The surface that this nanobody covers is built from helices and their neighbouring loops, and mixes hydrophobic side chains with polar and charged ones. It belongs to a retrotransposon gag domain-containing protein from Sesamum, of which the sequence shown may be one domain. None of the binders has been made or assayed, so all structures and outcomes are predictions.

Target: MGAPVEEQPGISFTEEVMKNELPVNYRTPAVAGYDGTTDPQEHLSRFENAALLHRYTDGIKCRVFVTTFARAAQQWFNQLPPAVIGNFREFHSLFLHSSQAAGSIRRPS

Starting binder: QVQLVESGGGVVQPGRSLRLSCAASGFTSSINIMGWYRQAPGKQRELVASILVFSGRTNYADSVKGRFTISRDNSKNTMYLQMNSLKPEDTAVYYCATLELHFGGRGNVRHWGQGTQVTVSS

The predicted pose of the binder on its target:
Amino acid sequence: MGAPVEEQPGISFTEEVMKNELPVNYRTPAVAGYDGTTDPQEHLSRFENAALLHRYTDGIKCRVFVTTFARAAQQWFNQLPPAVIGNFREFHSLFLHSSQAAGSIRRPS
Amino acid sequence: QVQLVESGGGVVQPGRSLRLSCAASGFTSSINIMGWYRQAPGKQRELVASILVFSGRTNYADSVKGRFTISRDNSKNTMYLQMNSLKPEDTAVYYCATLELHFGGRGNVRHWGQGTQVTVSS
């Protein structure tokens, strides 16, 4: 019994993010799920392009971005402290800084 | 390895203030979030306040908003919790913590200090 670590049951978004209502013309983005094993920068870029197309506001971008997560990425998100994400720029930073230790090297050539 | 050492706890009367310190060593570039947690007898450990390493934005539990302030001195790798207007219900062991964020592999890694007791009683 090494870790009395408690998964906080609260939502990782601030109240400011959570108060955003889905617009009447909301469309689920057509973006492949992210499971934590591929390049997070590419996933983020694909999501941001879809967000522009659908004109998501900042709070909606935060809430919808998490719906693209699966497996290790979902675990990653679930382990974040409550109310730690107050806007998409912060979500963007946490998401990308998490991947920097992975040793993932892009090979476009 | 990350090491976290809390200090500044003690016994105080209601309405008084305390300042907790957390000295951190062994930081990695993957530590993105730091915070204070507390655990009262018979209760689960709960988040009190957090701070984003990159932006400095802070977050607080509703029960402490307006009374507690988390801050950080980047040059000394030290985090603080200023606790004003203390109430008996603030009595708990206070822990500082850091969160390293990773996809896959080892996953996210949380580091804890040993805790410092805060007791608020008349």
């Amino acid at each position: 019994m090494g870790a009395p670590v408690e998964e906080q049951p609260g939502i990782s978004f601030t109240e400011e993010v959570m108060k955003n209502e889905l617009p009447v013309n909301y469309r689920t983005p057509a973006v492949a799920g992210y499971d934590g094993t591929t390049d997070p920068q590419e996933h983020l870029s694909r999501f941001e392009n879809a967000a522009l197309l659908h004109r998501y506001t900042d709070g909606i971008k935060c809430r919808v971005f998490v719906t693209t997560f699966a497996r290790a990425a979902q675990q990653w998100f679930n382990q974040l402290p409550p109310a730690v994400i107050g806007n998409f720029r912060e979500f963007h930073s946490l998401f990308l800084h998490s991947s920097q230790a992975a040793g993932s090297i892009r090979r476009p050539s | 390895q990350v090491q976290l050492v809390e200090s500044g706890g003690g016994v105080v009367q209601p309405g008084r203030s305390l300042r907790l310190s957390c000295a951190a060593s062994g930081f990695t570039s993957s530590i993105n979030i730091m915070g204070w947690y507390r655990q009262a007898p018979g209760k689960q450990r709960e988040l009190v306040a957090s701070i984003l390493v990159f932006s400095g934005r802070t977050n607080y539990a509703d029960s402490v908003k307006g009374r507690f302030t988390i801050s950080r001195d980047n040059s000394k790798n030290t985090m603080y919790l200023q606790m004003n207007s203390l109430k008996p219900e603030d009595t708990a062991v206070y822990y500082c913590a850091t969160l390293e964020l990773h996809f896959g592999g080892r996953g996210n890694v949380r580091h804890w200090g040993q805790g410092t007791q805060v007791t608020v009683s008349s």

Numbering is sequential along each chain and follows no antibody scheme. Edits are always to the binder.

## Mutant 1

Leu52 to Asn, Arg57 to Tyr, Asn59 to Phe and Leu101 to Trp make the starting design far less likely to bind, by the model. No reliable pose emerges. Possible causes include losing the CDR2 salt bridge from Arg57 to target Glu90 and crowding target Trp76 with a larger CDR3 residue.

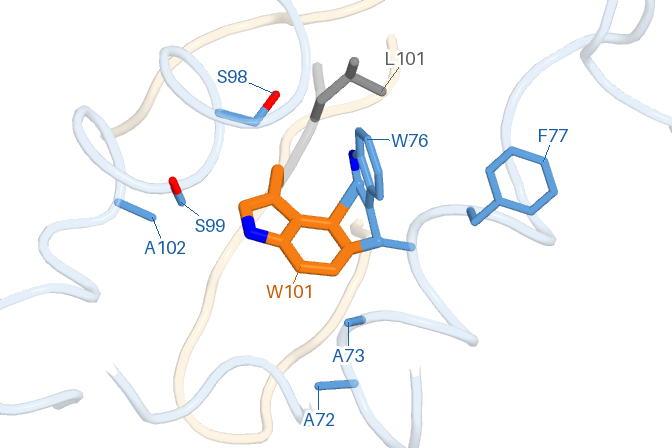
Leu101 to Trp near target Trp76 and Ser98, with the old side chain gray, the new one orange and target residues blue. The close-ups each come from a single predicted structure, whose polar contacts are dashed; the description keeps to bonds found in a majority of the models.

## Mutant 2

Asn108 to Pro, in CDR3, is expected to reduce affinity. Proline cannot reproduce the asparagine's hydrogen bonds to target Gln79 and the Trp76 backbone, which may explain why the binder's placement becomes uncertain.

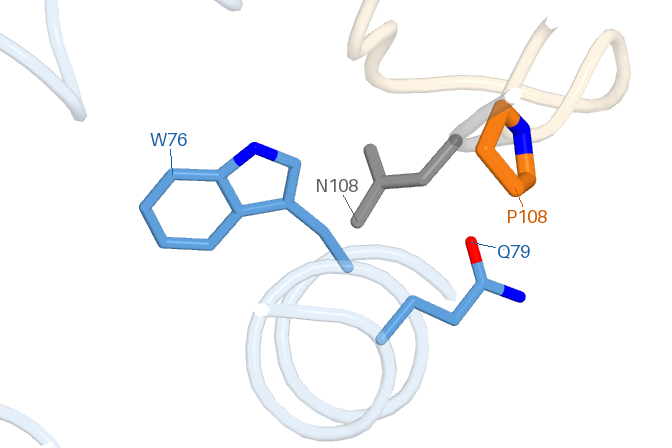
Asn108 to Pro beside target Trp76 and Gln79.

## Mutant 3

With Leu52 to Tyr, in CDR2, the model finds binding less likely. The leucine rests against target Val84 and Glu90, where a ring may be too bulky, although no dependable pose is available to show this.

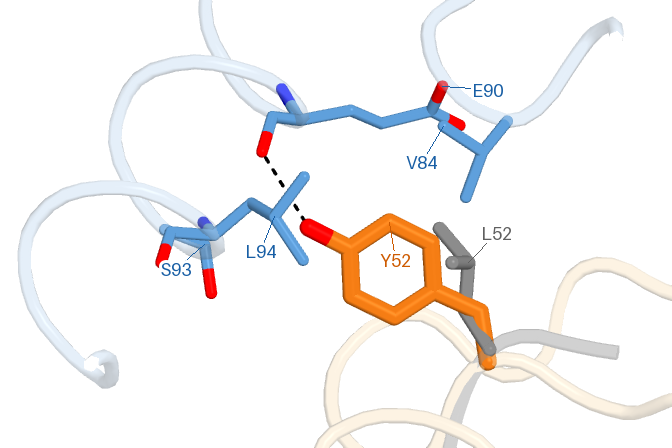
Leu52 to Tyr near target Val84, Glu90 and Leu94.

## Mutant 4

Phe54 to Val, in CDR2, is expected to enhance affinity, giving the best design so far. Valine keeps the contact with target Ser93 but not His97. The binder shifts, giving up contacts with target Leu94 and the Val84 backbone while its Ser55 gains a hydrogen bond to target Glu90. The smaller side chain may let CDR2 settle around that glutamate.

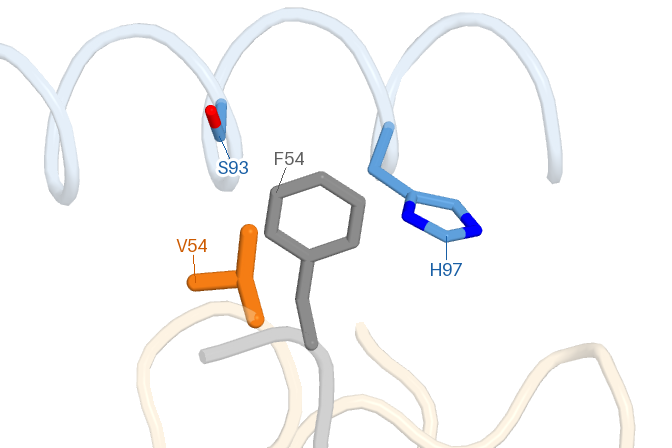
Phe54 to Val beside target Ser93 and His97.

## Mutant 5

Asn108 to Pro, now alongside Val54, makes binding less likely, by the model. A hydrogen bond to target Gln79 becomes simple packing. As the pose moves, binder Leu47 and Asn59 lose their hold on the target's Pro82–Ala83 loop, which may add to the cost.

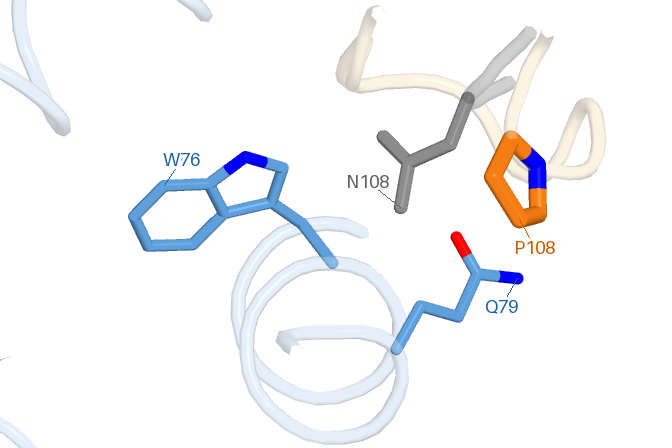
Asn108 to Pro with target Trp76 and Gln79.

## Mutant 6

Together, Asn32 to Leu, Leu101 to Phe, His102 to Gly and Val109 to Ala are expected to reduce affinity. In CDR1, Leu32 reaches beyond target Leu94 to His97 and Ser98, and binder Phe101 adds target Gln79. The other two positions make little or no contact, so the contacts leave the decline unexplained.

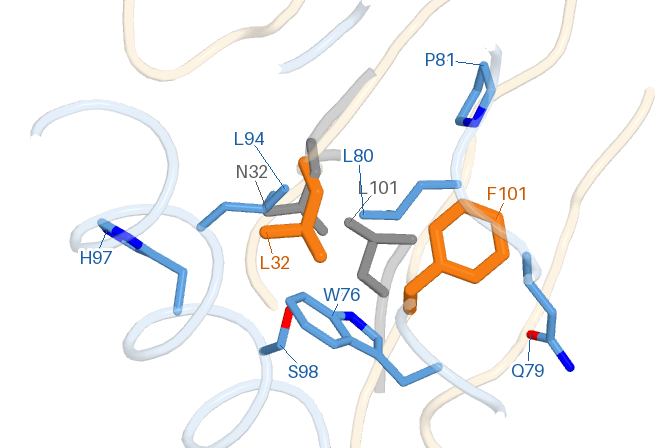
Leu101 to Phe and Asn32 to Leu near target Trp76, Leu94 and His97.

## Mutant 7

A binder with Ile33 to Tyr, Asn59 to His and His102 to Ile is less likely to bind, by the model. Tyr33 still meets target Pro81 and Val84, and Ile102 rests on target Ala102. However, position 59 loses its hydrogen bond to the target Pro82 backbone and binder Leu101 leaves target Leu80, either of which could contribute.

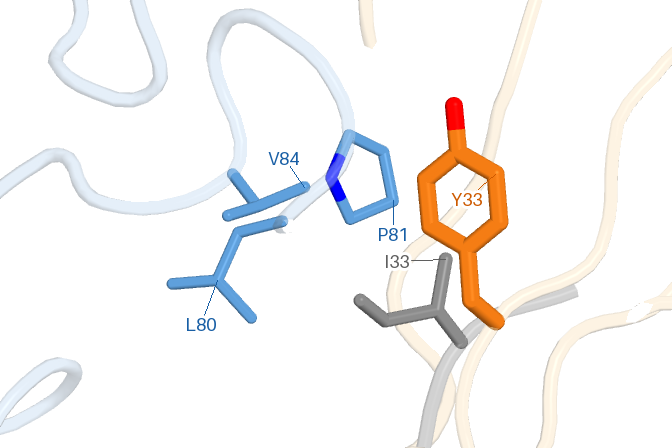
Ile33 to Tyr beside target Leu80, Pro81 and Val84.

## Mutant 8

Ser55 to Arg, Leu101 to Phe, Phe103 to Leu and Asn108 to Gln are expected to reduce affinity sharply. Arg55 forfeits the hydrogen bond to target Glu90 and approaches target Arg89, probably a repulsive pairing. Leu103 stays by target Trp76 and Phe95 but no longer reaches Tyr34 or Gly36, and binder Gln108 only grazes target Gln79.

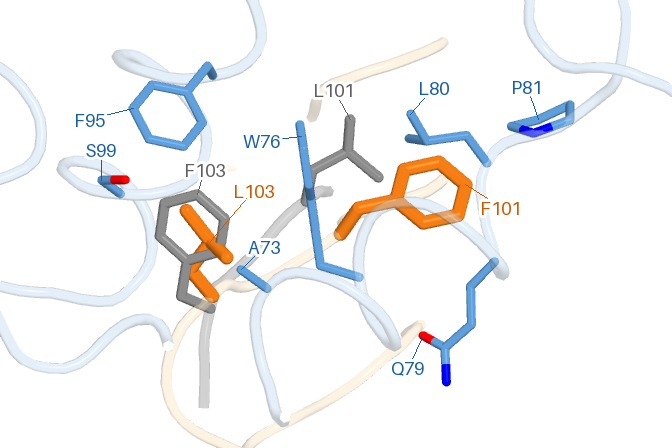
Phe103 to Leu and Leu101 to Phe near target Trp76, Leu80 and Phe95.

## Mutant 9

After Arg57 to His, Asn59 to Trp and Leu101 to Trp, the model finds binding far less likely and cannot place the binder reliably. As in mutant 1, the arginine that pairs with target Glu90 is removed while position 101 grows, so their effects cannot be separated.

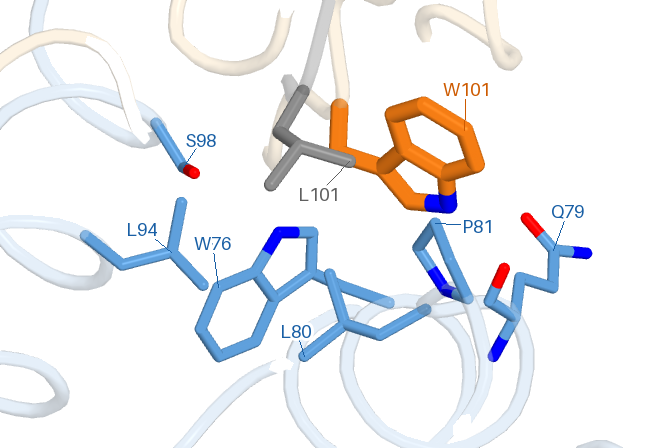
Leu101 to Trp among target Trp76, Leu80 and Leu94.

## Mutant 10

Combining Val54 to Phe, Leu101 to Phe, His102 to Gly and Val109 to Ala is expected to reduce affinity. Phe54 adds contacts with target Leu94 and His97, and binder Phe101 retains target Trp76 and Leu80. These contacts reveal no defect, but undoing the edit of mutant 4 plausibly contributes.

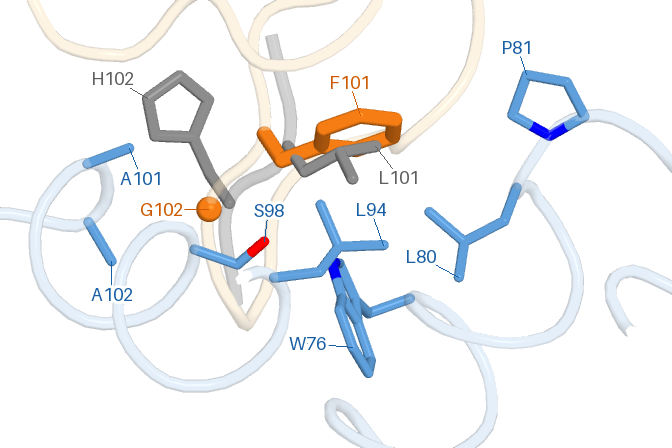
Leu101 to Phe and His102 to Gly near target Trp76, Leu80 and Ser98.

## Mutant 11

Asn32 to Pro, Asn59 to Phe, His102 to Arg and Asn108 to Pro make binding more likely, by the model, and all four are carried forward. Pro32 extends from target Leu94 to His97 and Ser98. Binder Phe59 and Pro108 trade hydrogen bonds for packing, the former against target Pro82 and the latter against target Gln75, Trp76 and Gln79. Binder Arg102 merely brushes target Gly36.

In the shifted pose, binder Phe103 lies on target Pro40, away from its former pocket by Trp76. Since Pro108 alone is unfavorable twice, its effect may depend on its partners, or they may outweigh it.

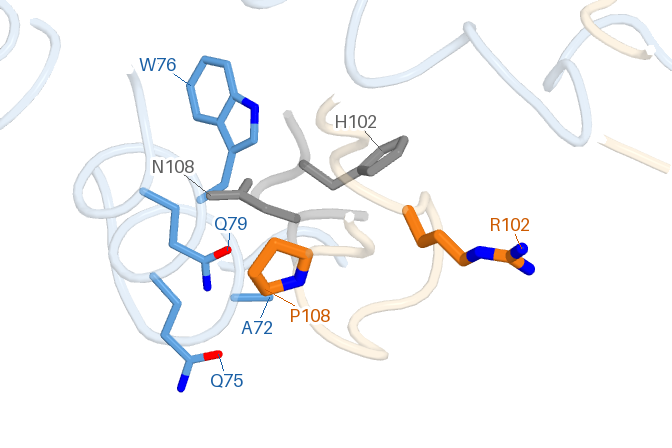
Asn108 to Pro and His102 to Arg near target Gln75, Trp76 and Gln79, with the old binder laid onto the new pose.

## Mutant 12

Ser30 to Asn, Phe103 to Asp and Val109 to Ile are expected to enhance affinity, and this mutant becomes the best design so far. Position 103 exchanges target Pro40 for Arg106, whose positive charge may suit aspartate, although no salt bridge is seen. Binder Asn30 lightly touches target His97 and Ala101, and Ile109 makes no lasting contact. No single edit can be credited.

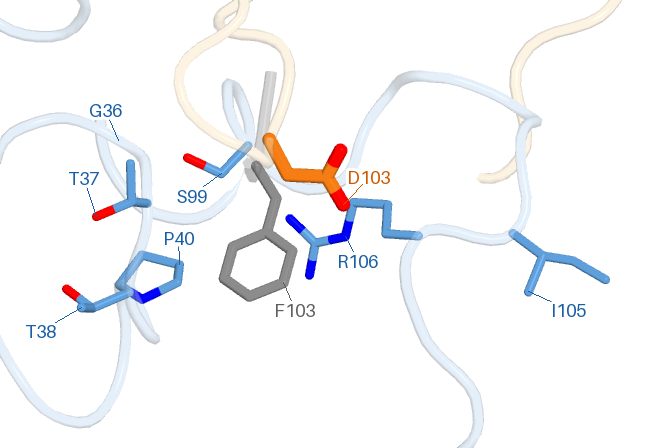
Phe103 to Asp near target Pro40 and Arg106.

## Mutant 13

Pro32 to Leu leaves the nanobody far less likely to bind, by the model. Leucine touches the same target residues, but the pose moves: binder Ser29 loses its hydrogen bond to the target Gln100 backbone, and binder Ser50 and Val54 part from target Pro81 and Glu90. Proline's rigidity may hold CDR1 in a productive shape.

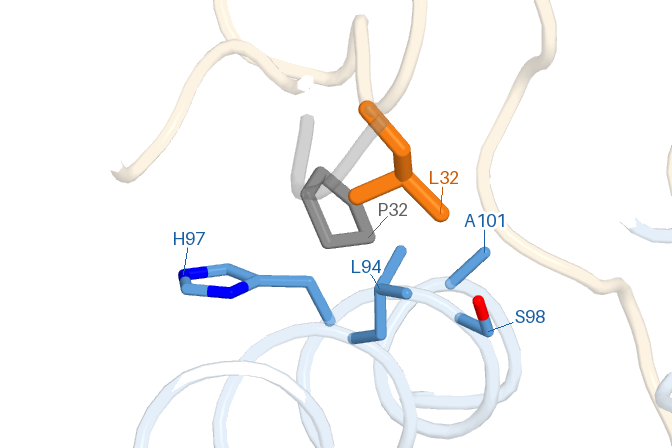
Pro32 to Leu beside target Leu94, His97 and Ser98.

## Mutant 14

Ile33 to Thr, Arg57 to Lys, Glu100 to Ala and Asp103 to Ser are expected to reduce affinity greatly. Thr33 loses target Val84 and Leu94, and Ser103 loses target Arg106. Lys57 drops target Thr14 but preserves the salt bridge to Glu90, suggesting that this charge pair cannot make up for thinner packing.

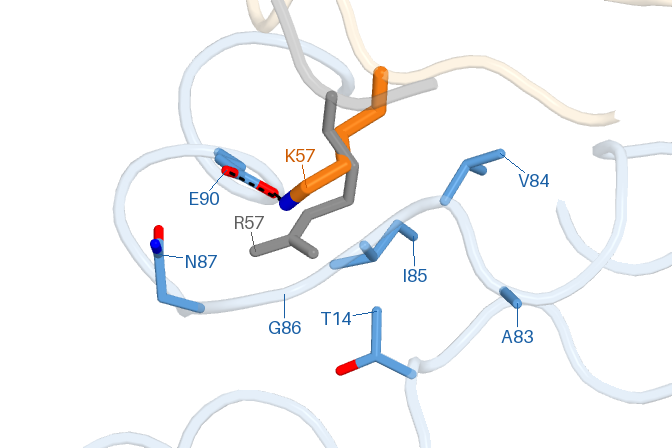
Arg57 to Lys near target Thr14, Val84 and Glu90.

## Mutant 15

Ile33 to Val, in CDR1, is expected to leave affinity about unchanged, and isoleucine is retained. Valine keeps target Pro81 and Leu94 but loses Val84. Binder Ser29 also loses its bond to target Gln100, so that loss alone probably does not explain mutant 13.

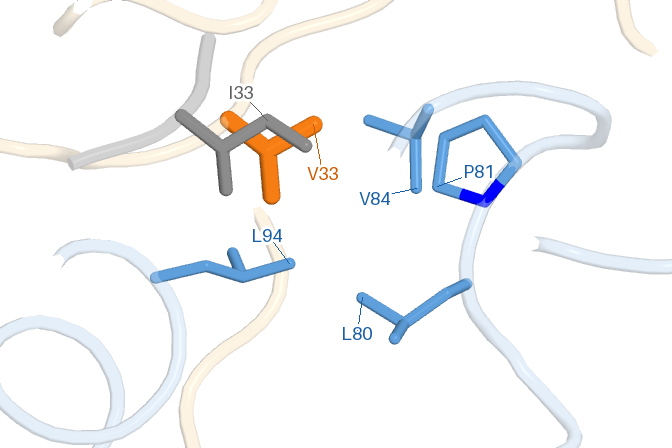
Ile33 to Val beside target Pro81, Val84 and Leu94.

## Mutant 16

Pro32 to Asn, Val54 to Phe, Asp103 to Phe and Pro108 to Asn restore four starting residues and make binding far less likely, by the model. Phe103 returns to the pocket lined by target Tyr34, Trp76 and Phe95, and both asparagines form hydrogen bonds. These gains apparently fail to offset losing the prolines' packing and rigidity, along with contacts to target Glu90 and Arg106.

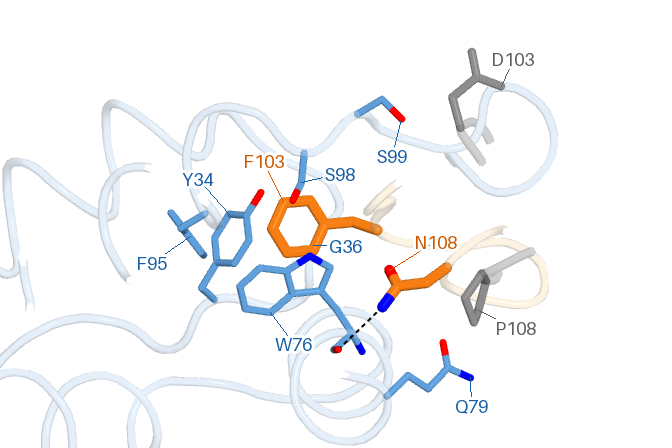
Asp103 to Phe and Pro108 to Asn near target Tyr34, Trp76 and Gln79, with the old binder laid onto the new pose.

## Mutant 17

With Pro32 to Leu, Ser55 to Asn, Leu101 to Glu and Gly104 to Arg, a large reduction in affinity is expected, and no convincing pose is found. Leu32 is already costly alone. In addition, Glu101 would put a charge where leucine meets target Ala72, Ala73 and Trp76, and Arg104 may disturb a backbone hydrogen bond with target Gly36.

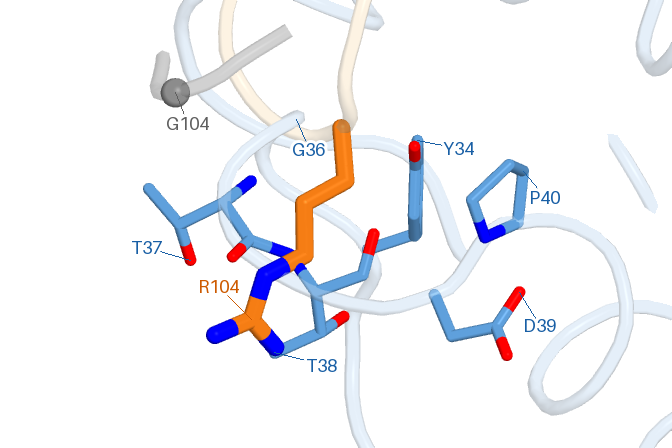
Gly104 to Arg near target Gly36 and Thr37, with the mutant laid onto the earlier design's pose.

## Mutant 18

Arg57 to Ser, Glu100 to Arg, Leu101 to Thr and Gly104 to Leu yield a mutant far less likely to bind, by the model. Its pose is unresolved, but serine cannot form the salt bridge to target Glu90, threonine offers target Trp76 less hydrophobic surface, and leucine may hinder the backbone's approach to target Gly36.

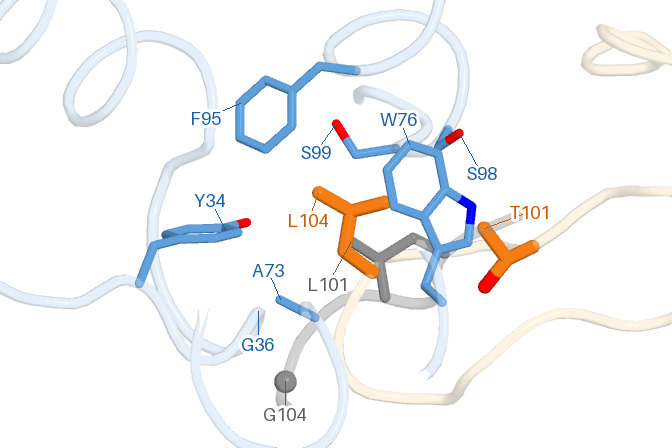
Leu101 to Thr and Gly104 to Leu near target Gly36, Ala73 and Trp76.

## The final design and what the target favors

The best design overall is mutant 12, which the model finds far more likely to bind than the start. It carries Asn30, Pro32, Val54, Phe59, Arg102, Asp103, Pro108 and Ile109, and its interface is predicted with confidence.

Final binder: QVQLVESGGGVVQPGRSLRLSCAASGFTSNIPIMGWYRQAPGKQRELVASILVVSGRTFYADSVKGRFTISRDNSKNTMYLQMNSLKPEDTAVYYCATLELRDGGRGPIRHWGQGTQVTVSS

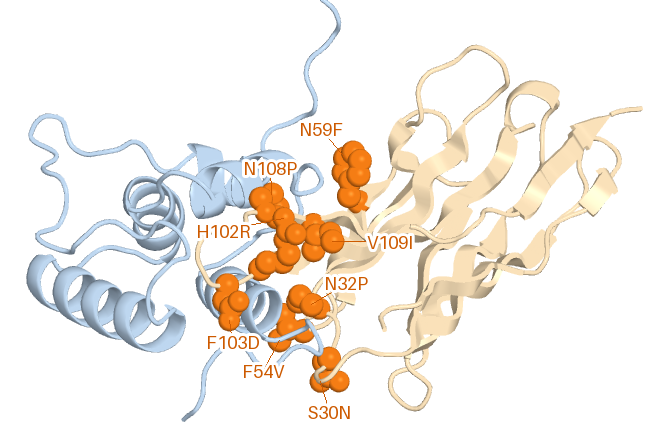
The final complex, with the target pale blue, the binder pale orange and side chains that differ from the start as orange spheres.

In CDR1, the predictions favor proline at 32 against target Leu94, His97 and Ser98, and isoleucine or valine at 33 by target Pro81. In CDR2, they favor aliphatic Leu52 and compact Val54, with Ser55 hydrogen bonding to target Glu90 and Arg57 pairing with its charge. Binder Phe59 and framework Leu47 cover target Pro82.

In CDR3, the favored arrangement places hydrophobic Leu99, Leu101 and Pro108 around target Trp76, Gly104 and Gly105 against the target Gly36 backbone, and Asp103 beside target Arg106. Support here comes from combined edits and the final pose, so it is less certain.

Single edits argue against leucine at 32, aromatic rings at 52 and 54, and introducing Pro108 alone. Combined edits more tentatively argue against replacing Arg57 or Gly104, a positive charge at 55, and aromatic or polar side chains at 101.